# Shaping a minibinder against a phosphate transporter protein

The target is a phosphate ABC transporter substrate-binding protein from Alphaproteobacteria.

Target sequence: MAVIASLPMYDWPEIEAATNAWWEAIAKRLGTPVPLTRIADFASLWRRPELVLSQTCGYPFTHGYADTLRLVATPHYRAEGCQGPNYRSFVFARRAGPLASFRGAVAAINSPDSMSGMLALKLVFQPLASAGKFFSRTVVSGSHLNSLAALRAGDADICAIDAVCLGLARRYRPRDLEGLHVIAQSPMAPGLPLVTIGGDVESLRRALAEAFADPLLADTRDQLLLTGHSYLGPSDYQTILDLEAAMEGAGGLELHD

Starting minibinder: MFTEAQRNYIIDLLASMYPGESAEEAFEEFAEQYGEEFVDELGDDFEEEFIEAYEERERRRQQ

Predicted structure:
């Protein structure tokens, strides 16, 4: 039975070779020489029993995959808005201005299941909501890069972009940020966990620790903005559920197509 | 106009967004970022209530 590995969260064309090299180094140490699986519906892999390693967002992990996905590690990234295993989002618009001045704006979110693009945006704007309302409508863009493109094209006015994605954009796609302003930042939350279903957690942790310590992978890690890892547990990810519950208790905020 | 739950949400939100700042610095950033008029509408006592509650939260975090 073939095992599956998938690292879809930051799998941009500009860093595809580095992503492959990173996985290949881990796979070598595990004795599982399979290539990364790349499919459009990558979330479908998060229920496959043969999944040996993947990365997910904290929101899907806490909202339907916690009984299936087992936590392996939480990577650290060198990017503004990242600190140890934690990260935040940055809110973008085509103009500077106080958040209240954006009432009635069109929001873009990458996905309705996103900590960084959906929940982070709601958390930041909730204090301004009246009966749960603030934005006039929401568009689902499909990716953080697509959200930025929607802003630049005038198809949306506001989006939230995770800090790692922003770091990658500054390095590899600086033109995607032209004409845009950061107008807010979201709360820190635990970063995107590396997870398994069918893998051995201790073997995976050993392989990851060796890959993070390997000086021959330093350039590969630098291209991916990777600096280290922590072993967070389910209680650390409870922070995401607690933030969401507190926001809903304060009145919530509707995102409406 | 805000309930205690809404005030506590704002405090927790700001403490997460601006870790390591004083309560006064966090309030100044809140007002600038969200809008002076919006913050004025929260009432004359809101700043003092915010600062007191924010500092109490920070004391508990450090225990």
């Amino acid at each position: 039975m073939a095992v599956i590995a998938s690292l879809p969260m930051y799998d941009w064309p500009e860093i595809e070779a580095a992503t492959n090299a990173w996985w290949e180094a881990i796979a070598k140490r595990l004795g599982t020489p399979v290539p990364l699986t790349r499919i459009a519906d990558f979330a479908s892999l998060w229920r496959r029993p043969e999944l040996v390693l993947s990365q997910t967002c904290g929101y899907p992990f806490t909202h339907g995959y916690a009984d299936t996905l087992r936590l392996v590690a939480t990577p650290h990234y060198r990017a503004e808005g990242c600190q140890g295993p934690n990260y935040r989002s940055f809110v973008f618009a085509r103009r500077a201005g106080p958040l209240a001045s954006f009432r009635g704006a069109v929001a873009a979110i990458n996905s309705p299941d996103s900590m960084s693009g959906m929940l982070a945006l709601k958390l930041v704007f909730q204090p301004l909501a009246s009966a749960g309302k603030f934005f006039s409508r929401t568009v689902v863009s499909g990716s953080h890069l697509n959200s930025l493109a929607a802003l630049r094209a005038g198809d949306a006015d506001i989006c939230a972009i995770d800090a790692v994605c922003l770091g990658l954009a500054r390095r590899y796609r600086p033109r995607d940020l032209e004409g845009l302003h950061v107008i807010a930042q979201s709360p820190m939350a635990p970063g995107l966990p590396l997870v398994t279903i069918g893998g051995d957690v201790e073997s995976l942790r050993r392989a990851l620790a060796e890959a993070f310590a390997d000086p021959l992978l330093a350039d590969t890690r630098d291209q991916l903005l990777l600096t280290g890892h922590s072993y967070l547990g389910p209680s650390d990810y409870q922070t995401i559920l607690d933030l969401e519950a507190a926001m809903e208790g304060a009145g919530g905020l509707e995102l409406h197509d | 106009m805000f309930t205690e739950a809404q005030r506590n949400y704002i405090i927790d939100l700001l403490a997460s967004m601006y870790p390591g700042e004083s309560a006064e610095e966090a309030f100044e950033e809140f007002a600038e970022q969200y809008g002076e008029e919006f913050v004025d509408e929260l009432g004359d006592d809101f700043e003092e209530e915010f600062i007191e509650a924010y500092e109490e939260r920070e004391r508990r975090r450090q225990q």

The site centres on a helical stretch of the target, Leu123 to Leu128. Around it lie helix residues Ala246 to Ala250, a strand and loop from Ile183 to Met188, and Arg88, Leu99 and Ala100. The binder meets this surface with its first three helices. It is 63 residues long, so every higher residue number belongs to the target.

All structures here are computed, and each effect on binding is a judgement drawn from a modelled interface, with nothing measured. The starting design is the first lead.

## Helix 1 and the target's helices

What do Y9E, E32S and F38A do to the starting design?

Prediction: The modelled interface deteriorates sharply. Binder Tyr9 hydrogen-bonds to the Leu123 backbone and packs against Leu123, Gln126, Pro127, Ala246, Met247 and Ala250. Glutamate, short and charged, reaches just Gly249. On helix 3, Ala38 gives up the phenylalanine's packing on Pro127 and Leu128, while position 32 stays marginal. Losing either ring could be costly.

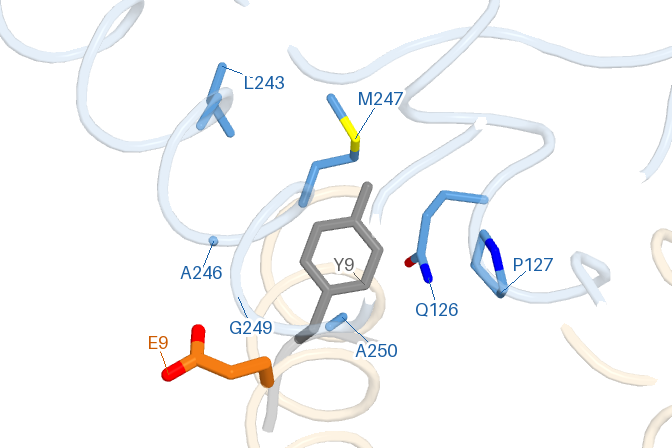
Y9E near target Pro127, Met247 and Gly249, with the old side chain gray, the new one orange and target residues blue. Only one of the repeated predictions is pictured each time, with dashes for its possible hydrogen bonds; the text follows the consensus of the predictions, so the two can differ.

How does the pair Y9R and L13M fare?

Prediction: This is expected to be a much weaker binder. Arg9 rests on Gly249 and Ala250 without the tyrosine's hydrogen bond. Met13, also on helix 1, keeps Pro127 but trades Pro187 for Ala246 and Met247, and the binder shifts position. These flexible chains may not seat the helix as the originals do.

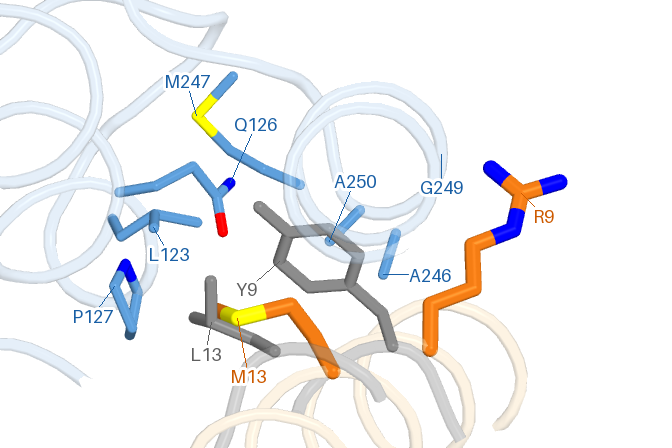
Y9R and L13M near target Leu123, Pro127 and Met247, with the old binder laid onto the new pose.

## Helix 2 and the target's strand

What follows from M17I, Q33T and Y34W?

Prediction: The design is predicted to bind better and becomes the current lead. At the end of helix 1, Ile17 loses methionine's hydrogen bond to Gln185 but extends its packing to Ser186 and Pro187. On helix 2, Thr33 keeps Leu99 and Ala184 while dropping a hydrogen bond to Ile183. Trp34 packs on Val124 in place of Pro127 and retains its bonds to the Ala100 and Val124 backbones. Better nonpolar fit may outweigh the lost bonds, though no single mutation can take the credit.

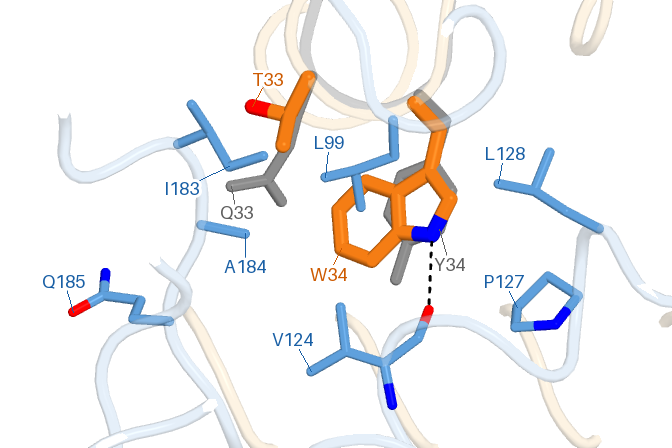
Y34W and Q33T beside target Leu99, Val124, Leu128 and Ala184.

## Around target Pro127

What happens when the current lead receives A5R, I10T and F38L?

Prediction: The calculation disfavors the combination. On helix 1, Arg5 gains a hydrogen bond to the Gly249 backbone, and Thr10 still touches Pro127, with a smaller, more polar side chain. Leu38 holds Leu128 but here loses Pro127. Thinner cover over that proline is one possible cause, and binder Ile17 also loses its bond to Arg88.

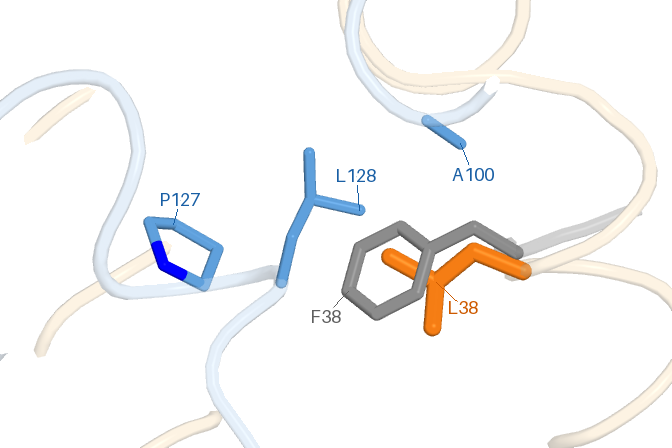
F38L beside target Ala100, Pro127 and Leu128.

And if A5R comes with Q6T and I10M?

Prediction: The modelled interface is about as good as before, so the lead stays. Arg5 packs on Gly249, Thr6 loses glutamine's hydrogen bond to Ala250, and Met10 takes over isoleucine's contact with Pro127. Either these changes are mild or they cancel.

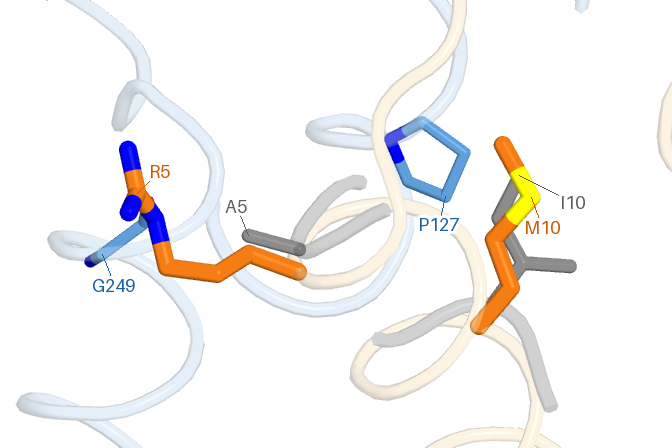
A5R and I10M with target Gly249 and Pro127.

Where do Y9M, I17F and F38L take the design?

Prediction: It is predicted to bind far worse. Met9 keeps only Ala246 and Ala250, and has no hydroxyl to offer Leu123. Phe17 leaves Arg88, Gln185 and Ser186 for Leu243, and the pose moves, although Leu38 preserves the old contacts. Hydrophobicity alone seems an insufficient substitute for Tyr9, but Phe17 may share the blame.

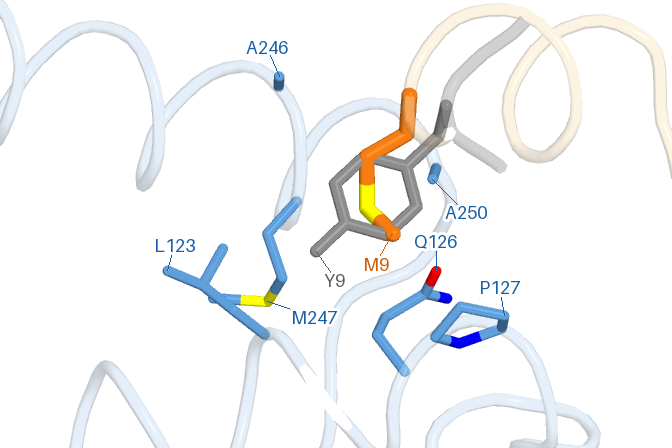
Y9M among target Leu123, Pro127, Ala246 and Ala250.

What is the effect of I10G with F38A?

Prediction: A much weaker binder is expected. Gly10 only grazes Pro127, and Ala38 has no lasting contact with the target. Binder Gln6 finds new backbone hydrogen bonds at Gln126 and Ala129, apparently poor compensation for the missing nonpolar packing. Glycine may also loosen helix 1.

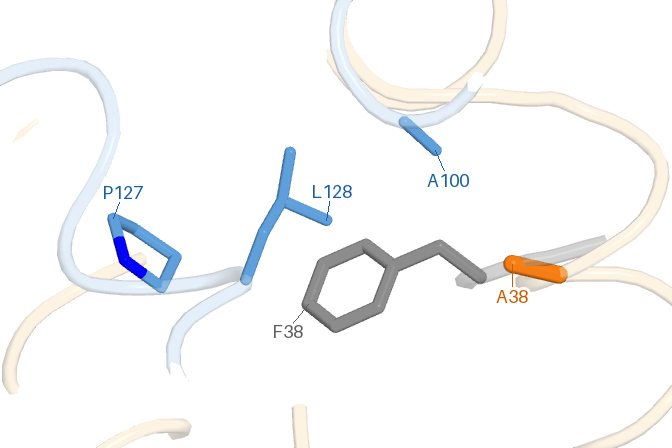
F38A next to target Ala100, Pro127 and Leu128.

## The Pro187 loop and the Leu128 patch

How do L13F and I17K compare with the current lead?

Prediction: They are strongly disfavored by the calculation. Phe13 keeps Pro187 but exchanges Pro127 for Val124. Lys17 loses Ser186 and Pro187 and brings a positive charge close to Arg88. Repulsion is a plausible cause, possibly compounded by the bulkier ring at 13.

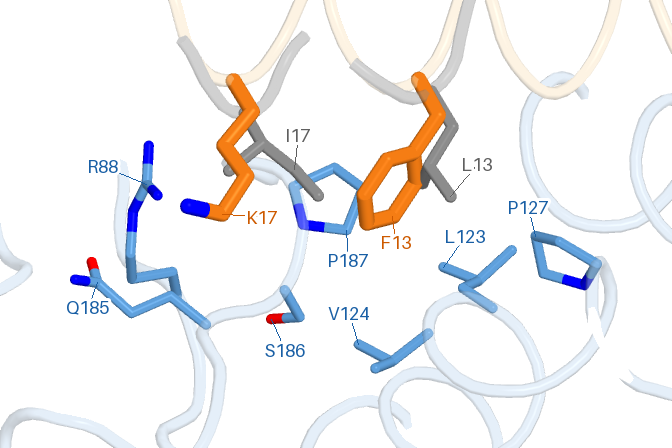
L13F and I17K near target Arg88, Val124, Gln185 and Pro187.

What about E25A together with F38L?

Prediction: The modelled interface improves, and this design is the new lead. Position 25, on helix 2, has no persistent target contact before or after, though alanine generally suits helices. Leu38 covers Pro127 and Leu128 as phenylalanine did, and binder Trp34 now reaches Pro127 too. The smaller leucine may let the tryptophan settle, but F38L also appears in disfavored designs and is never tested alone.

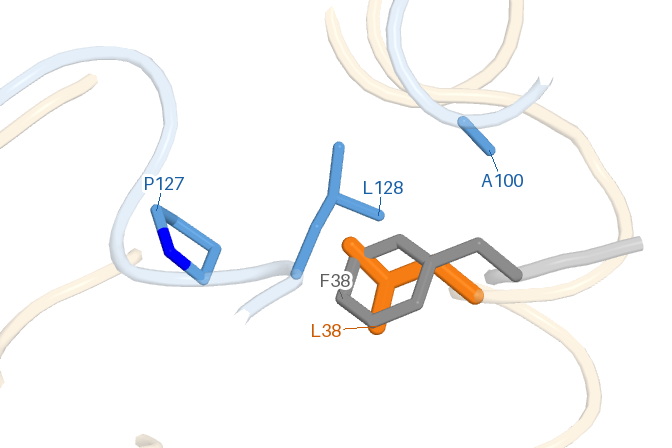
F38L with target Ala100, Pro127 and Leu128.

What comes of adding I17F, E32Q and L38I?

Prediction: The result is expected to be a far weaker binder. Phe17 still packs from Gln185 to Pro187, but its backbone bond to Arg88 disappears, and neighbouring Ser16 leaves Pro187. Ile38 keeps leucine's partners, and Gln32 merely brushes Pro98. The ring may be too bulky beside the loop, although these modest contact changes hardly explain so large a drop.

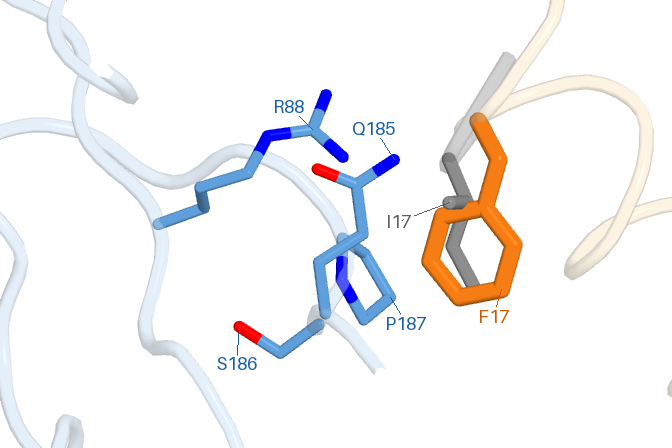
I17F beside target Arg88, Gln185, Ser186 and Pro187.

How does the calculation treat L13Y and W34R?

Prediction: It disfavors them heavily, and the binder cannot be placed with confidence. In the lead, Leu13 spans Pro127 and Pro187, while Trp34 covers Leu99, Pro127 and Leu128. Extra bulk at 13 or a charge on that greasy patch could be responsible, but the new contacts are unknown.

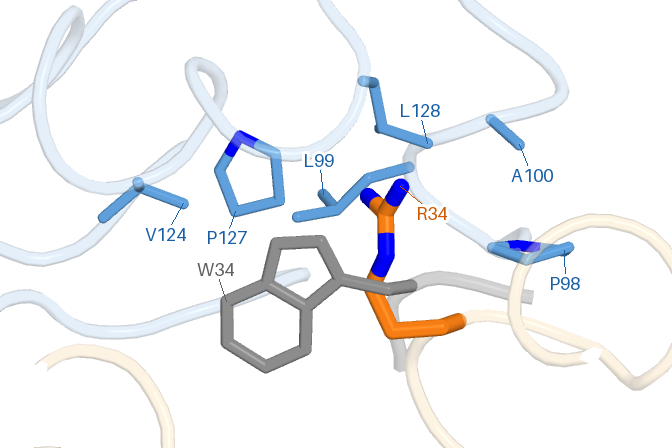
W34R near target Leu99, Val124 and Leu128, with the variant laid onto the earlier design's pose.

## The rim and the strand edge

What do Q6T and Y18R bring?

Prediction: Binding is predicted to be much worse. Thr6 keeps a hydrogen bond to the Ala250 backbone but loses glutamine's packing there. Arg18, in the loop after helix 1, skims Gln185 just as tyrosine does. The contacts leave this result unexplained, particularly since Q6T is part of an earlier neutral design.

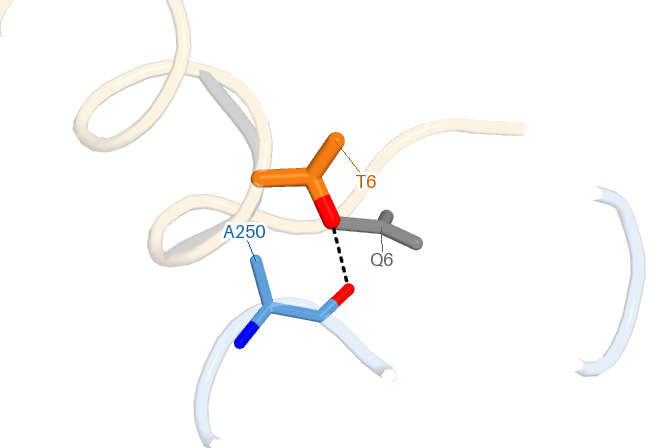
Q6T beside target Ala250.

What if I17M, T33Q and L38F restore those starting residues?

Prediction: The modelled interface deteriorates greatly. Met17 loses Ser186, Gln33 keeps its backbone bond to Leu99 without packing on Leu99 or Ala184, and Phe38 loses Pro127. Trp34 is still present, which suggests that it cannot sustain the lead's advantage without the more compact residues at these positions.

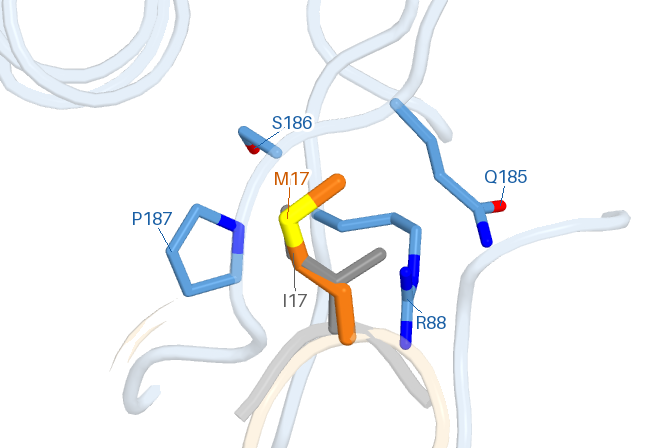
I17M near target Arg88, Gln185, Ser186 and Pro187.

How do F2Y, S16H and Y18L turn out?

Prediction: The design is expected to bind about as well as the lead, which is retained. His16 keeps serine's contact with Pro187, adds Leu243 and forms a backbone hydrogen bond with Met188. Loop positions 2 and 18 remain at the fringe of Pro127 and Gln185, respectively. Extra contacts at the rim evidently need not pay off.

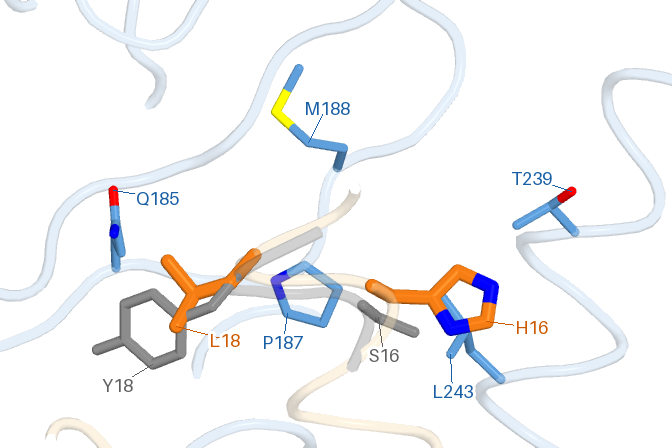
S16H and Y18L near target Gln185, Pro187, Met188 and Leu243.

What difference do A5Q, T33I and E47K make?

Prediction: The calculation is essentially indifferent, and the lead is unchanged. Gln5 reaches further than alanine and hydrogen-bonds to the Gly249 backbone. Ile33, branched like threonine, preserves the contacts with Leu99 and Ala184, hinting that shape matters more than the hydroxyl. Position 47, on helix 4, stays clear of the target.

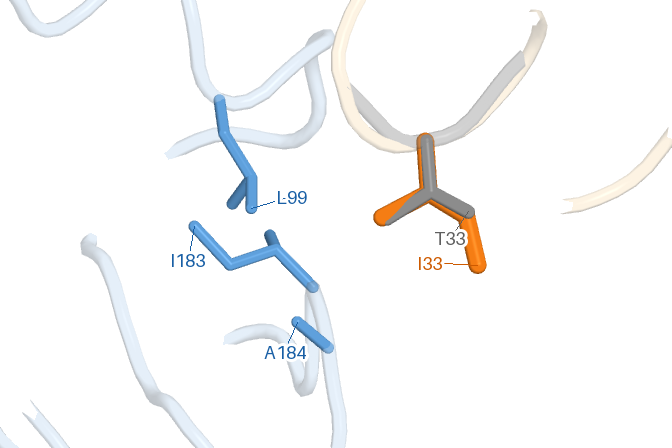
T33I against target Leu99, Ile183 and Ala184.

What is the outcome of I17L and W34Y?

Prediction: This version is predicted to bind worse. Leu17 keeps isoleucine's packing partners but loses the Arg88 bond, and binder Ser16 slips off Pro187. Tyr34 retains tryptophan's contacts and adds Val124. The different branching at 17 or the smaller ring at 34 could account for the decline.

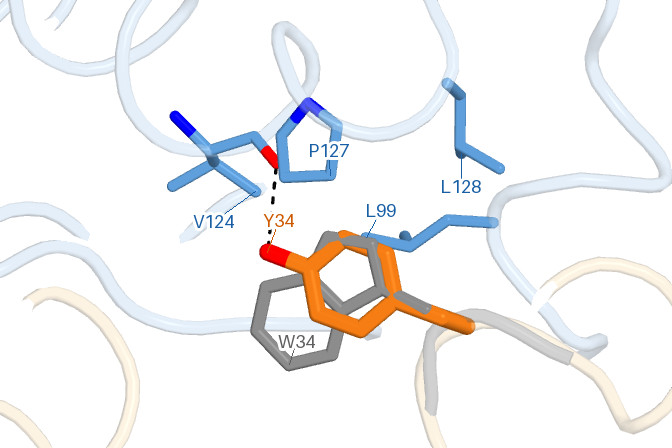
W34Y among target Leu99, Val124, Pro127 and Leu128.

## The whole interface

The best design overall carries M17I, E25A, Q33T, Y34W and F38L. It has a confidently modelled interface and is predicted to bind far better than the starting design.

Final sequence: MFTEAQRNYIIDLLASIYPGESAEAAFEEFAETWGEELVDELGDDFEEEFIEAYEERERRRQQ

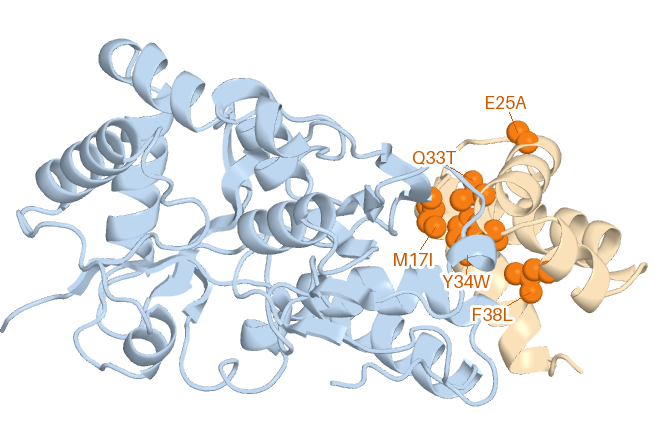
The final complex, with the target pale blue, the binder pale orange and the side chains that differ from the start as orange spheres.

The predictions favor a binder that surrounds target Pro127 with well-fitted hydrophobic side chains. On helix 1, that means Tyr9, with its broad packing and hydrogen bond to Leu123, a substantial nonpolar residue such as isoleucine at 10, and Leu13 bridging to Pro187. Ile17 suits the loop beside Arg88. A branched threonine or isoleucine fits at 33 against Leu99 and Ala184, while Trp34 and Leu38 cover the patch around Leu128.

Because the mutations come in groups, these preferences are inferences. The calculations argue against replacing Tyr9, stripping positions 10 and 38 down to glycine or alanine, putting large rings at 13 or 17, and placing positive charge at 17 or 34. Binder positions 2, 5, 16 and 47 look more permissive, but added hydrogen bonds at the rim bring no clear predicted gain.